The starting design is a 92-residue helical minibinder, modelled against a glutaredoxin domain-containing protein.

Target: MKNNSNNIELLIMQKYNFLIGKPNCIYCDKAIDLLKLKNIEYIYLDYLECEEFLDALRKAKGKVTFPQIFLSGERIGGFTDLEKHYEQNL

Starting design: QVPIDAAVLLQKSPEEMIDYVLDRHEEVAKSGGSGSILSAAKKSGMSDEEISEAIRKMRRAAKRLLRRLRRRGPKEAAQIVVILIQIILNVN

Computed backbone of the complex, before any changes:
């Protein structure tokens, strides 16, 4: 029961990929192009849809930049981090 | 990371799923636990009242997102929002 519940939580947490971005953001566009090139499905969220959550993140981590990329429950970071993620997994 | 009982979560209605997750993050942060950015913020000087206010703001935002995603179905929309909450609030 407890092991089954933990396994279900892990599967749920890995189910969706997210990109939090904003309009007129060059690195957001580059990240989207890279995700499309890799055939990665993701949910795009405008930063205004996440403002209250980003405020919490900013208070804990300092400056928050865009994009913020999350793959399979893991925070990748921004575009440069996404590039390195795929280079390290070649 | 703030633990969530997935079996309990999946039995709740869409709005109750959101409340369950945010209540857990609030509880852990106020009790001095670890695993949430709110816990880190408390260790850096954020008061219990400020934590409660942040949770109230995030609860309203989460329910707005639930409504914006409703065409996906209420259960899927709730899962997406809960995953978003967990991913953001459990950032190291």
């Amino acid at each position: 029961m407890k092991n089954n519940s933990n396994n279900i939580e892990l599967l749920i947490m890995q189910k969706y990929n997210f990109l939090i971005g904003k309009p007129n953001c060059i690195y957001c566009d580059k990240a989207i192009d890279l995700l499309k090139l890799k055939n990665i499905e993701y949910i795009y969220l405008d930063y205004l849809e996440c403002e209250e959550f980003l405020d919490a993140l900013r208070k804990a981590k300092g400056k928050v930049t865009f994009p913020q990329i999350f793959l399979s429950g893991e925070r990748i970071g921004g575009f440069t981090d996404l590039e390195k993620h795929y280079e390290q997994n070649l | 990371q703030v633990p969530i009982d997935a079996a309990v979560l999946l039995q709740k209605s869409p709005e109750e799923m959101i409340d369950y997750v945010l209540d857990r993050h609030e509880e852990v942060a106020k009790s001095g636990g670890s695993g949430s950015i709110l816990s880190a913020a408390k260790k850096s000087g954020m008061s219990d009242e400020e934590i409660s206010e942040a949770i109230r703001k995030m609860r309203r935002a989460a329910k707005r997102l639930l409504r914006r995603l409703r065409r996906r179905g209420p259960k899927e929309a709730a899962q997406i929002v809960v995953i978003l909450i967990q991913i953001i609030l459990n950032v190291n």

All structures and binding changes here are computed predictions, not laboratory measurements. Residues belong to the binder unless marked as the target's.

The binder's helix 5 lays Ile80, Ile83, Ile85, Ile87 and Ile88 across a hydrophobic surface that includes target Tyr16, Phe18, Phe53 and Phe70. On helix 4, Arg64 and Arg68 form salt bridges with target Glu52 and Glu49, while helix 1 rests against target Ile8 and Ile12. Each variant is built on and compared with the reference, the best design so far.

## Variant 1: positions 10 and 37

The predicted grip of the p.Leu10Ala + p.Ile37Arg variant loosens greatly. The binder shifts: position 10 trades target Ile12 for target Ile8, and position 37, on helix 3, leaves target Ala56 and Ala60 without finding a steady partner. Either replacement, or both, could be responsible.

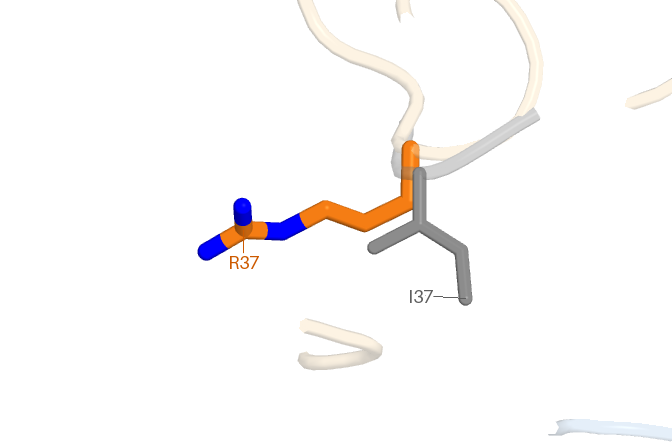
Close-up of p.Ile37Arg with the old binder laid onto the new pose, old side chain gray and new orange; target residues, blue elsewhere, are too distant to draw. Only one of the repeated predictions is pictured each time, with dashes for its possible hydrogen bonds; the text goes by what most predictions agree on, which may be fewer bonds.

## Variant 2: positions 46 and 65

In the model, p.Met46Trp + p.Leu65His strongly disfavors complex formation. Met46, in a loop, only grazes target Lys59, while Leu65 on helix 4 lies against target Glu49. The variant cannot be placed reliably, so no new contacts explain the loss.

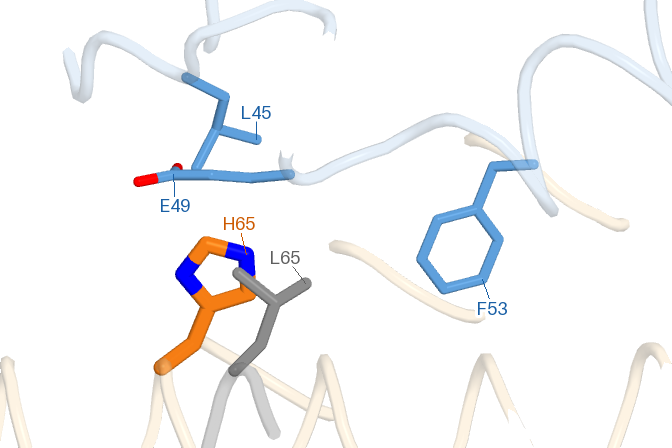
Close-up of p.Leu65His with target Leu45, Glu49 and Phe53.

## Variant 3: position 37

As far as predicted binding goes, p.Ile37Lys is highly detrimental. No dependable binding arrangement emerges. Isoleucine suits the small nonpolar patch of target Ala56 and Ala60, and this reference may depend on that contact.

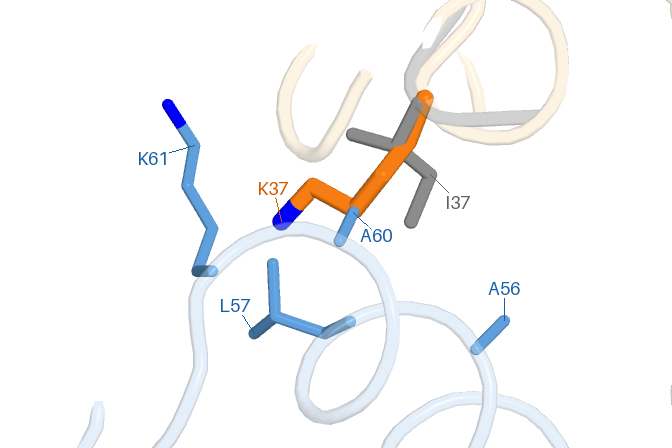
The p.Ile37Lys variant laid onto the earlier pose, with target Ala56, Leu57, Ala60 and Lys61.

## Variant 4: position 10

Put simply, p.Leu10Phe is expected to make this binder stick far less tightly. Leucine touches target Ile12; phenylalanine also reaches target Glu9, but the binder sits differently. The bulky ring may not fit the original arrangement.

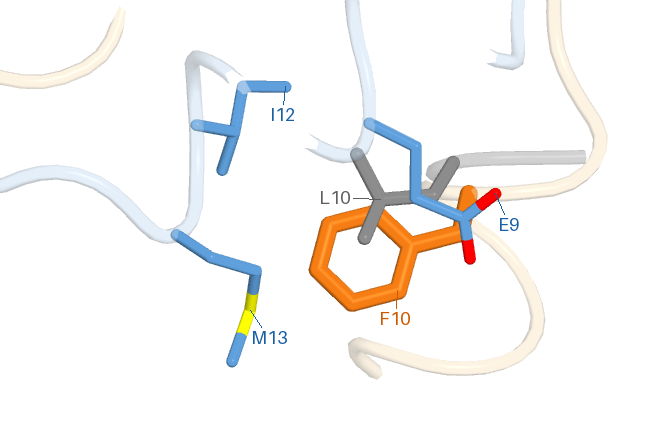
Close-up of p.Leu10Phe with target Glu9, Ile12 and Met13, the old binder laid onto the new pose.

## Variant 5: position 74

Checked in silico, p.Pro74Leu looks like an upgrade. This loop proline has no steady contact, and leucine only brushes target Ile43. Nearby, Arg72 gains a hydrogen bond to the backbone of target Tyr44, and a Glu76 salt bridge replaces Gln79's hydrogen bond to target Lys15. Removing proline's backbone constraint may let the loop settle better. This variant becomes the reference.

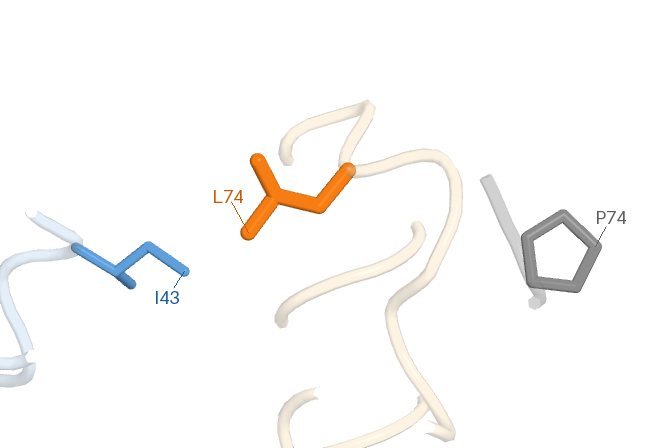
Close-up of p.Pro74Leu with target Ile43, the old binder laid onto the new pose.

## Variant 6: position 74

The modelled grip of the p.Leu74Ile variant loosens. Isoleucine meets target Ile43 more fully, yet Glu76 loses its salt bridge and Leu10 leaves target Ile12. Branching next to the backbone may constrain the loop again, outweighing the closer local contact.

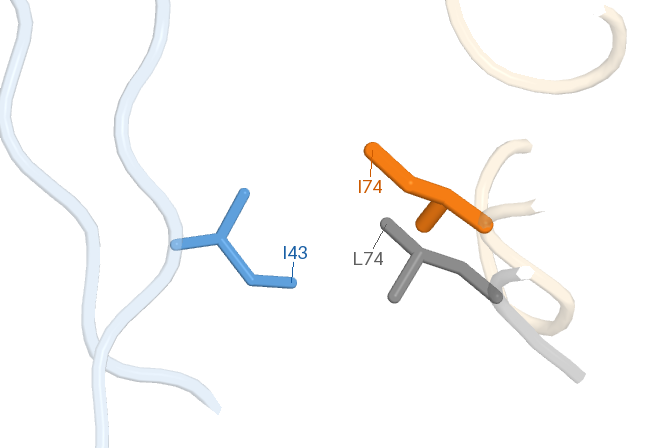
Close-up of p.Leu74Ile beside target Ile43.

## Variant 7: positions 62 and 81

By prediction, p.Ala62Gly + p.Val81Ile favors complex formation. Val81 on helix 5 has no steady partner, whereas the longer isoleucine reaches target Phe53. Position 62 on helix 4 skims that ring before and after. Ala61, Leu65 and Leu69 gain contacts with target Phe53, Glu49 and Leu45, respectively. The two helices may close more snugly around the ring, though neither replacement can be credited alone. Both carry forward into the new reference.

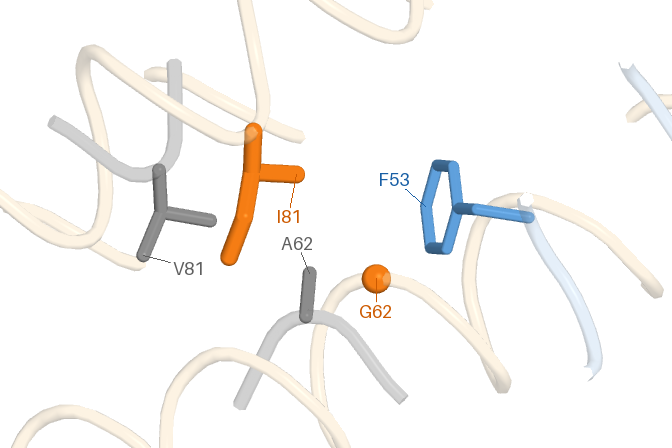
Close-up of p.Ala62Gly + p.Val81Ile with target Phe53.

## Variant 8: positions 61 and 88

For computed binding, p.Ala61Ser + p.Ile88Val is very detrimental. Serine hydrogen-bonds to target Glu52 but gives up alanine's contact with target Phe53, which Leu65 also loses. Valine, though shorter, still touches target Phe53, Ala56 and Leu57. Thinner nonpolar cover on the ring is a plausible cause, and either replacement could contribute.

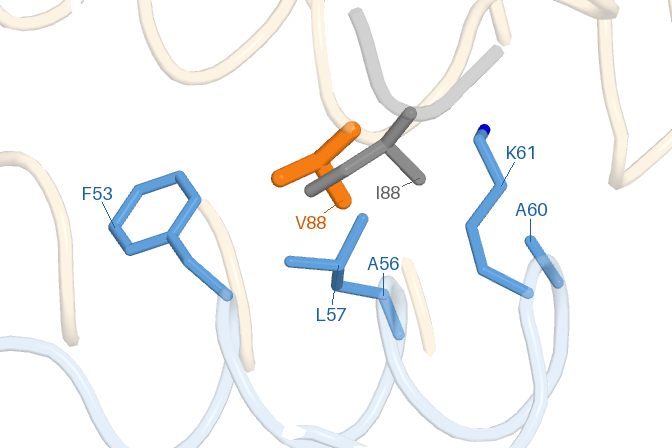
Close-up of p.Ile88Val with target Phe53, Ala56, Leu57, Ala60 and Lys61.

## Variant 9: position 37

Put simply, p.Ile37Arg is predicted to leave the binder sticking much as before. Arginine keeps the contact with target Ala60 and hydrogen-bonds to its backbone, but brings a positive charge near target Lys61, which loses its hydrogen bonds with Ile87 and Asn90. Gains and losses may cancel. Ile37 stays.

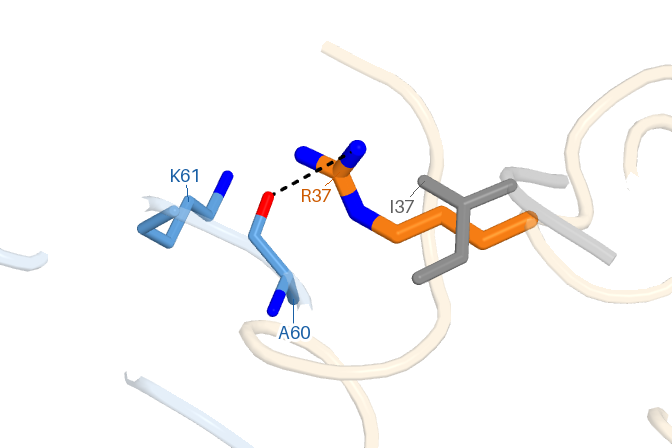
Close-up of p.Ile37Arg with target Ala60 and Lys61.

## Variant 10: position 87

Checked in silico, p.Ile87Thr looks like a wash. Threonine loses the backbone hydrogen bond with target Lys61 but still rests on target Phe70 and Arg75. Its similar branched shape may suffice here. The reference keeps Ile87.

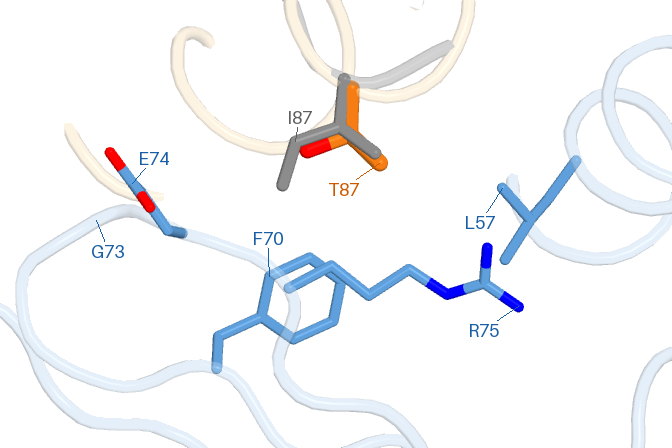
Close-up of p.Ile87Thr with target Leu57, Phe70, Gly73, Glu74 and Arg75.

## Variant 11: position 43

The predicted grip of the p.Lys43Ala variant neither tightens nor loosens appreciably. Neither side chain at this helix 3 position holds a steady target contact, which probably explains the indifference.

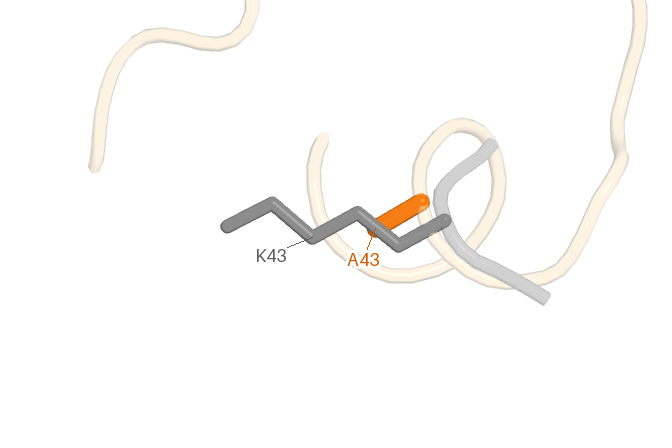
Close-up of p.Lys43Ala, with no target residue near enough to draw.

## Variant 12: position 10

In the model, p.Leu10Ala leaves complex formation essentially unaffected. Alanine gives up leucine's contacts with target Ile8 and Ile12, while Val82 picks up target Met13. Leu10 is retained, but its packing appears dispensable in this reference.

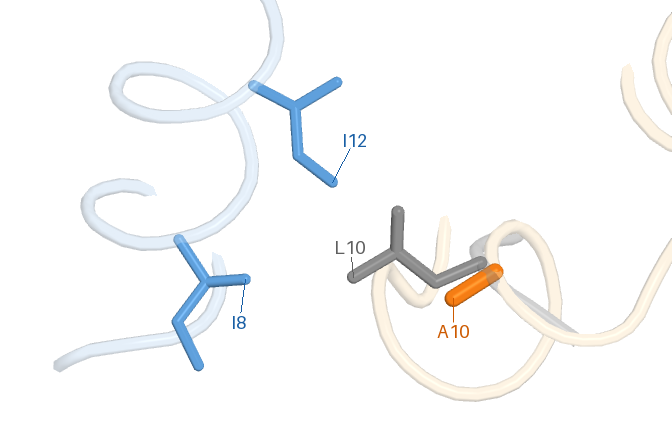
Close-up of p.Leu10Ala with target Ile8 and Ile12.

## Variant 13: positions 86 and 92

As far as predicted binding goes, p.Gln86Trp + p.Asn92Tyr is severely detrimental. Gln86 on helix 5 has no steady partner, whereas tryptophan presses against target Met13. The terminal residue merely grazes target Lys61 either way. Leu10, Leu69 and Glu76 lose contact with target Ile12, Leu45 and Ile43, respectively. Added bulk may unsettle the wider interface, but the two replacements cannot be separated.

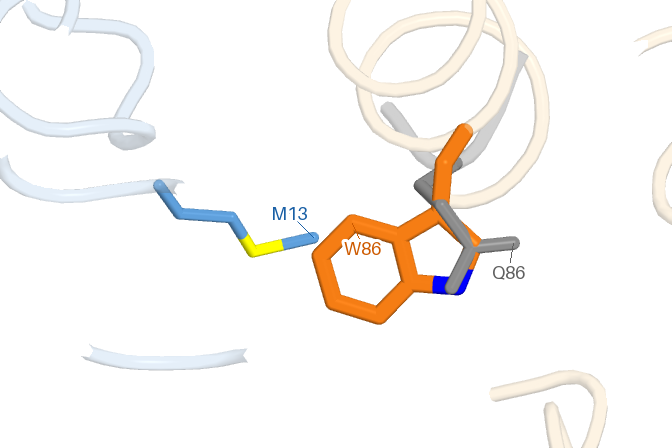
Close-up of p.Gln86Trp beside target Met13.

## Variant 14: positions 4 and 61

Put simply, with p.Ile4Leu + p.Ala61Ile the binder is expected to stick about as before. In the N-terminal loop, leucine turns a glancing contact with target Glu9 into packing and a backbone hydrogen bond. Ile61 keeps alanine's partners, target Glu52 and Phe53, while Leu65 loses target Glu49. Position 61 seems to accept a larger nonpolar group, at least in this pairing. Neither replacement is kept.

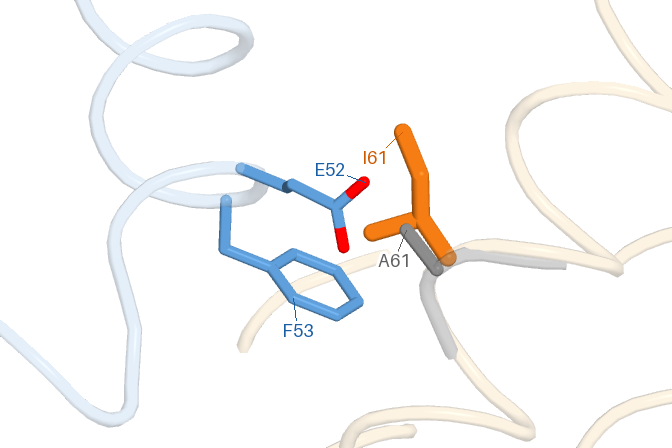
Close-up of p.Ala61Ile with target Glu52 and Phe53.

## Variant 15: position 62

Checked in silico, p.Gly62Met looks like a major downgrade. Methionine lies against target Phe53, which glycine only skims, but Met58 and Ala61 lose that ring and Leu65 loses target Glu49. The long side chain probably wedges helix 4 away, where glycine or alanine leaves room.

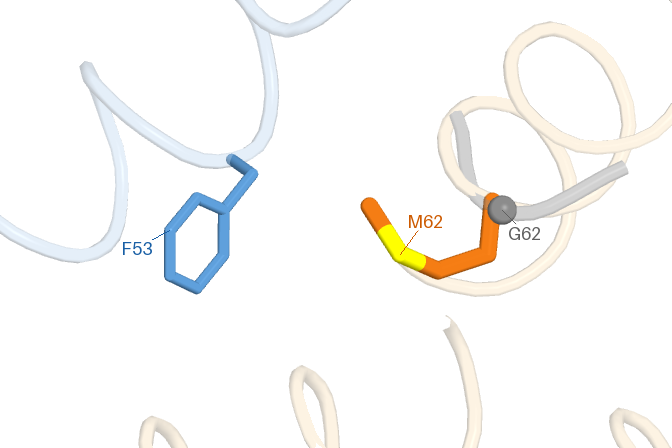
Close-up of p.Gly62Met beside target Phe53.

## Variant 16: position 76

The computed grip of the p.Glu76Gln variant stays about the same. This loop residue keeps touching target Tyr16 and lets go of target Ile43. Its salt bridge to target Lys15 is already absent from the reference, which may be why removing the charge matters little.

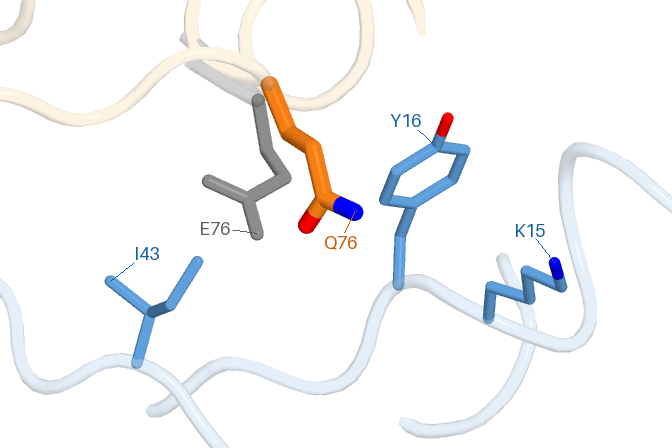
Close-up of p.Glu76Gln with target Lys15, Tyr16 and Ile43.

## Variant 17: positions 7 and 10

By prediction, p.Ala7Arg + p.Leu10Ala leaves complex formation largely unaffected. Position 7 on helix 1 has no steady partner before or after, and position 10 again releases target Ile8 and Ile12. This part of the helix appears to contribute little here.

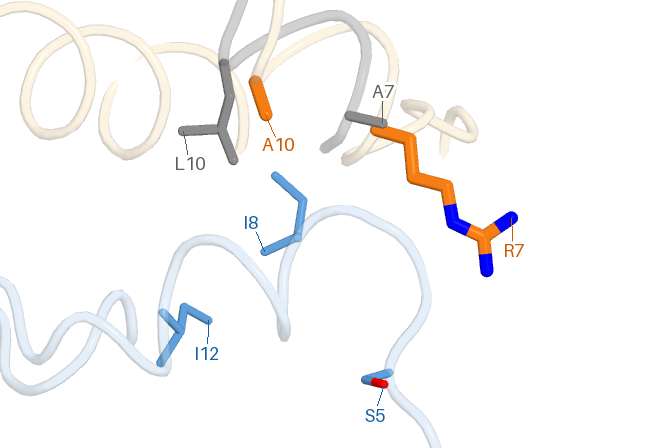
Close-up of p.Ala7Arg + p.Leu10Ala with target Ser5, Ile8 and Ile12.

## What the target wants

The best design overall is variant 7, carrying p.Ala62Gly + p.Pro74Leu + p.Val81Ile. It is predicted to bind better than the start, with a confidently modelled interface.

Final design: QVPIDAAVLLQKSPEEMIDYVLDRHEEVAKSGGSGSILSAAKKSGMSDEEISEAIRKMRRAGKRLLRRLRRRGLKEAAQIIVILIQIILNVN

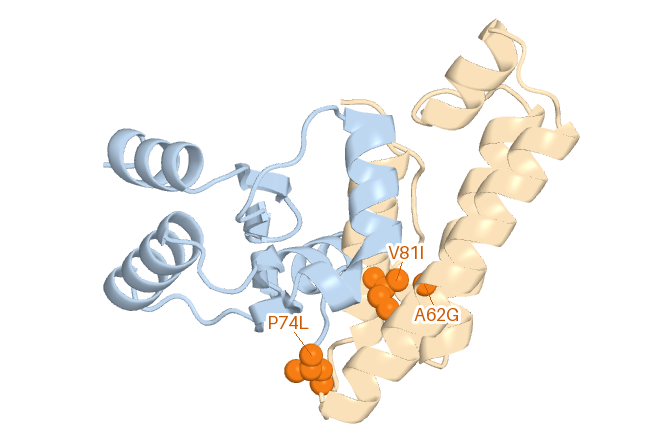
The final complex, target pale blue and binder pale orange, with side chains that differ from the start as orange spheres.

The predictions favor an aliphatic face on helix 5: Ile80, Ile83 and Leu84 over target Phe18, and Ile81, Leu84, Ile85 and Ile88 around target Phe53. Helix 4 completes that cover with nonpolar residues at 58, 61 and 65 and a very small one at 62. Alongside, Arg64, Arg68 and Arg72 complement acidic target Glu52 and Glu49, though no variant tests them directly. At 74, leucine is preferred to proline or isoleucine.

Modelled binding tolerates Ala10, Arg37, Ala43, Gln76 or Thr87 individually in the final design. Such tolerance may depend on context, since Ala10 and Arg37 together fare badly in the starting design.

The predictions argue against Phe10 and Lys37, at least in the starting design, and against Met62. The pairs Trp46 with His65, Ser61 with Val88, and Trp86 with Tyr92 are also disfavored. Above all, they suggest avoiding a new local contact that comes at the expense of the shared packing around target Phe53.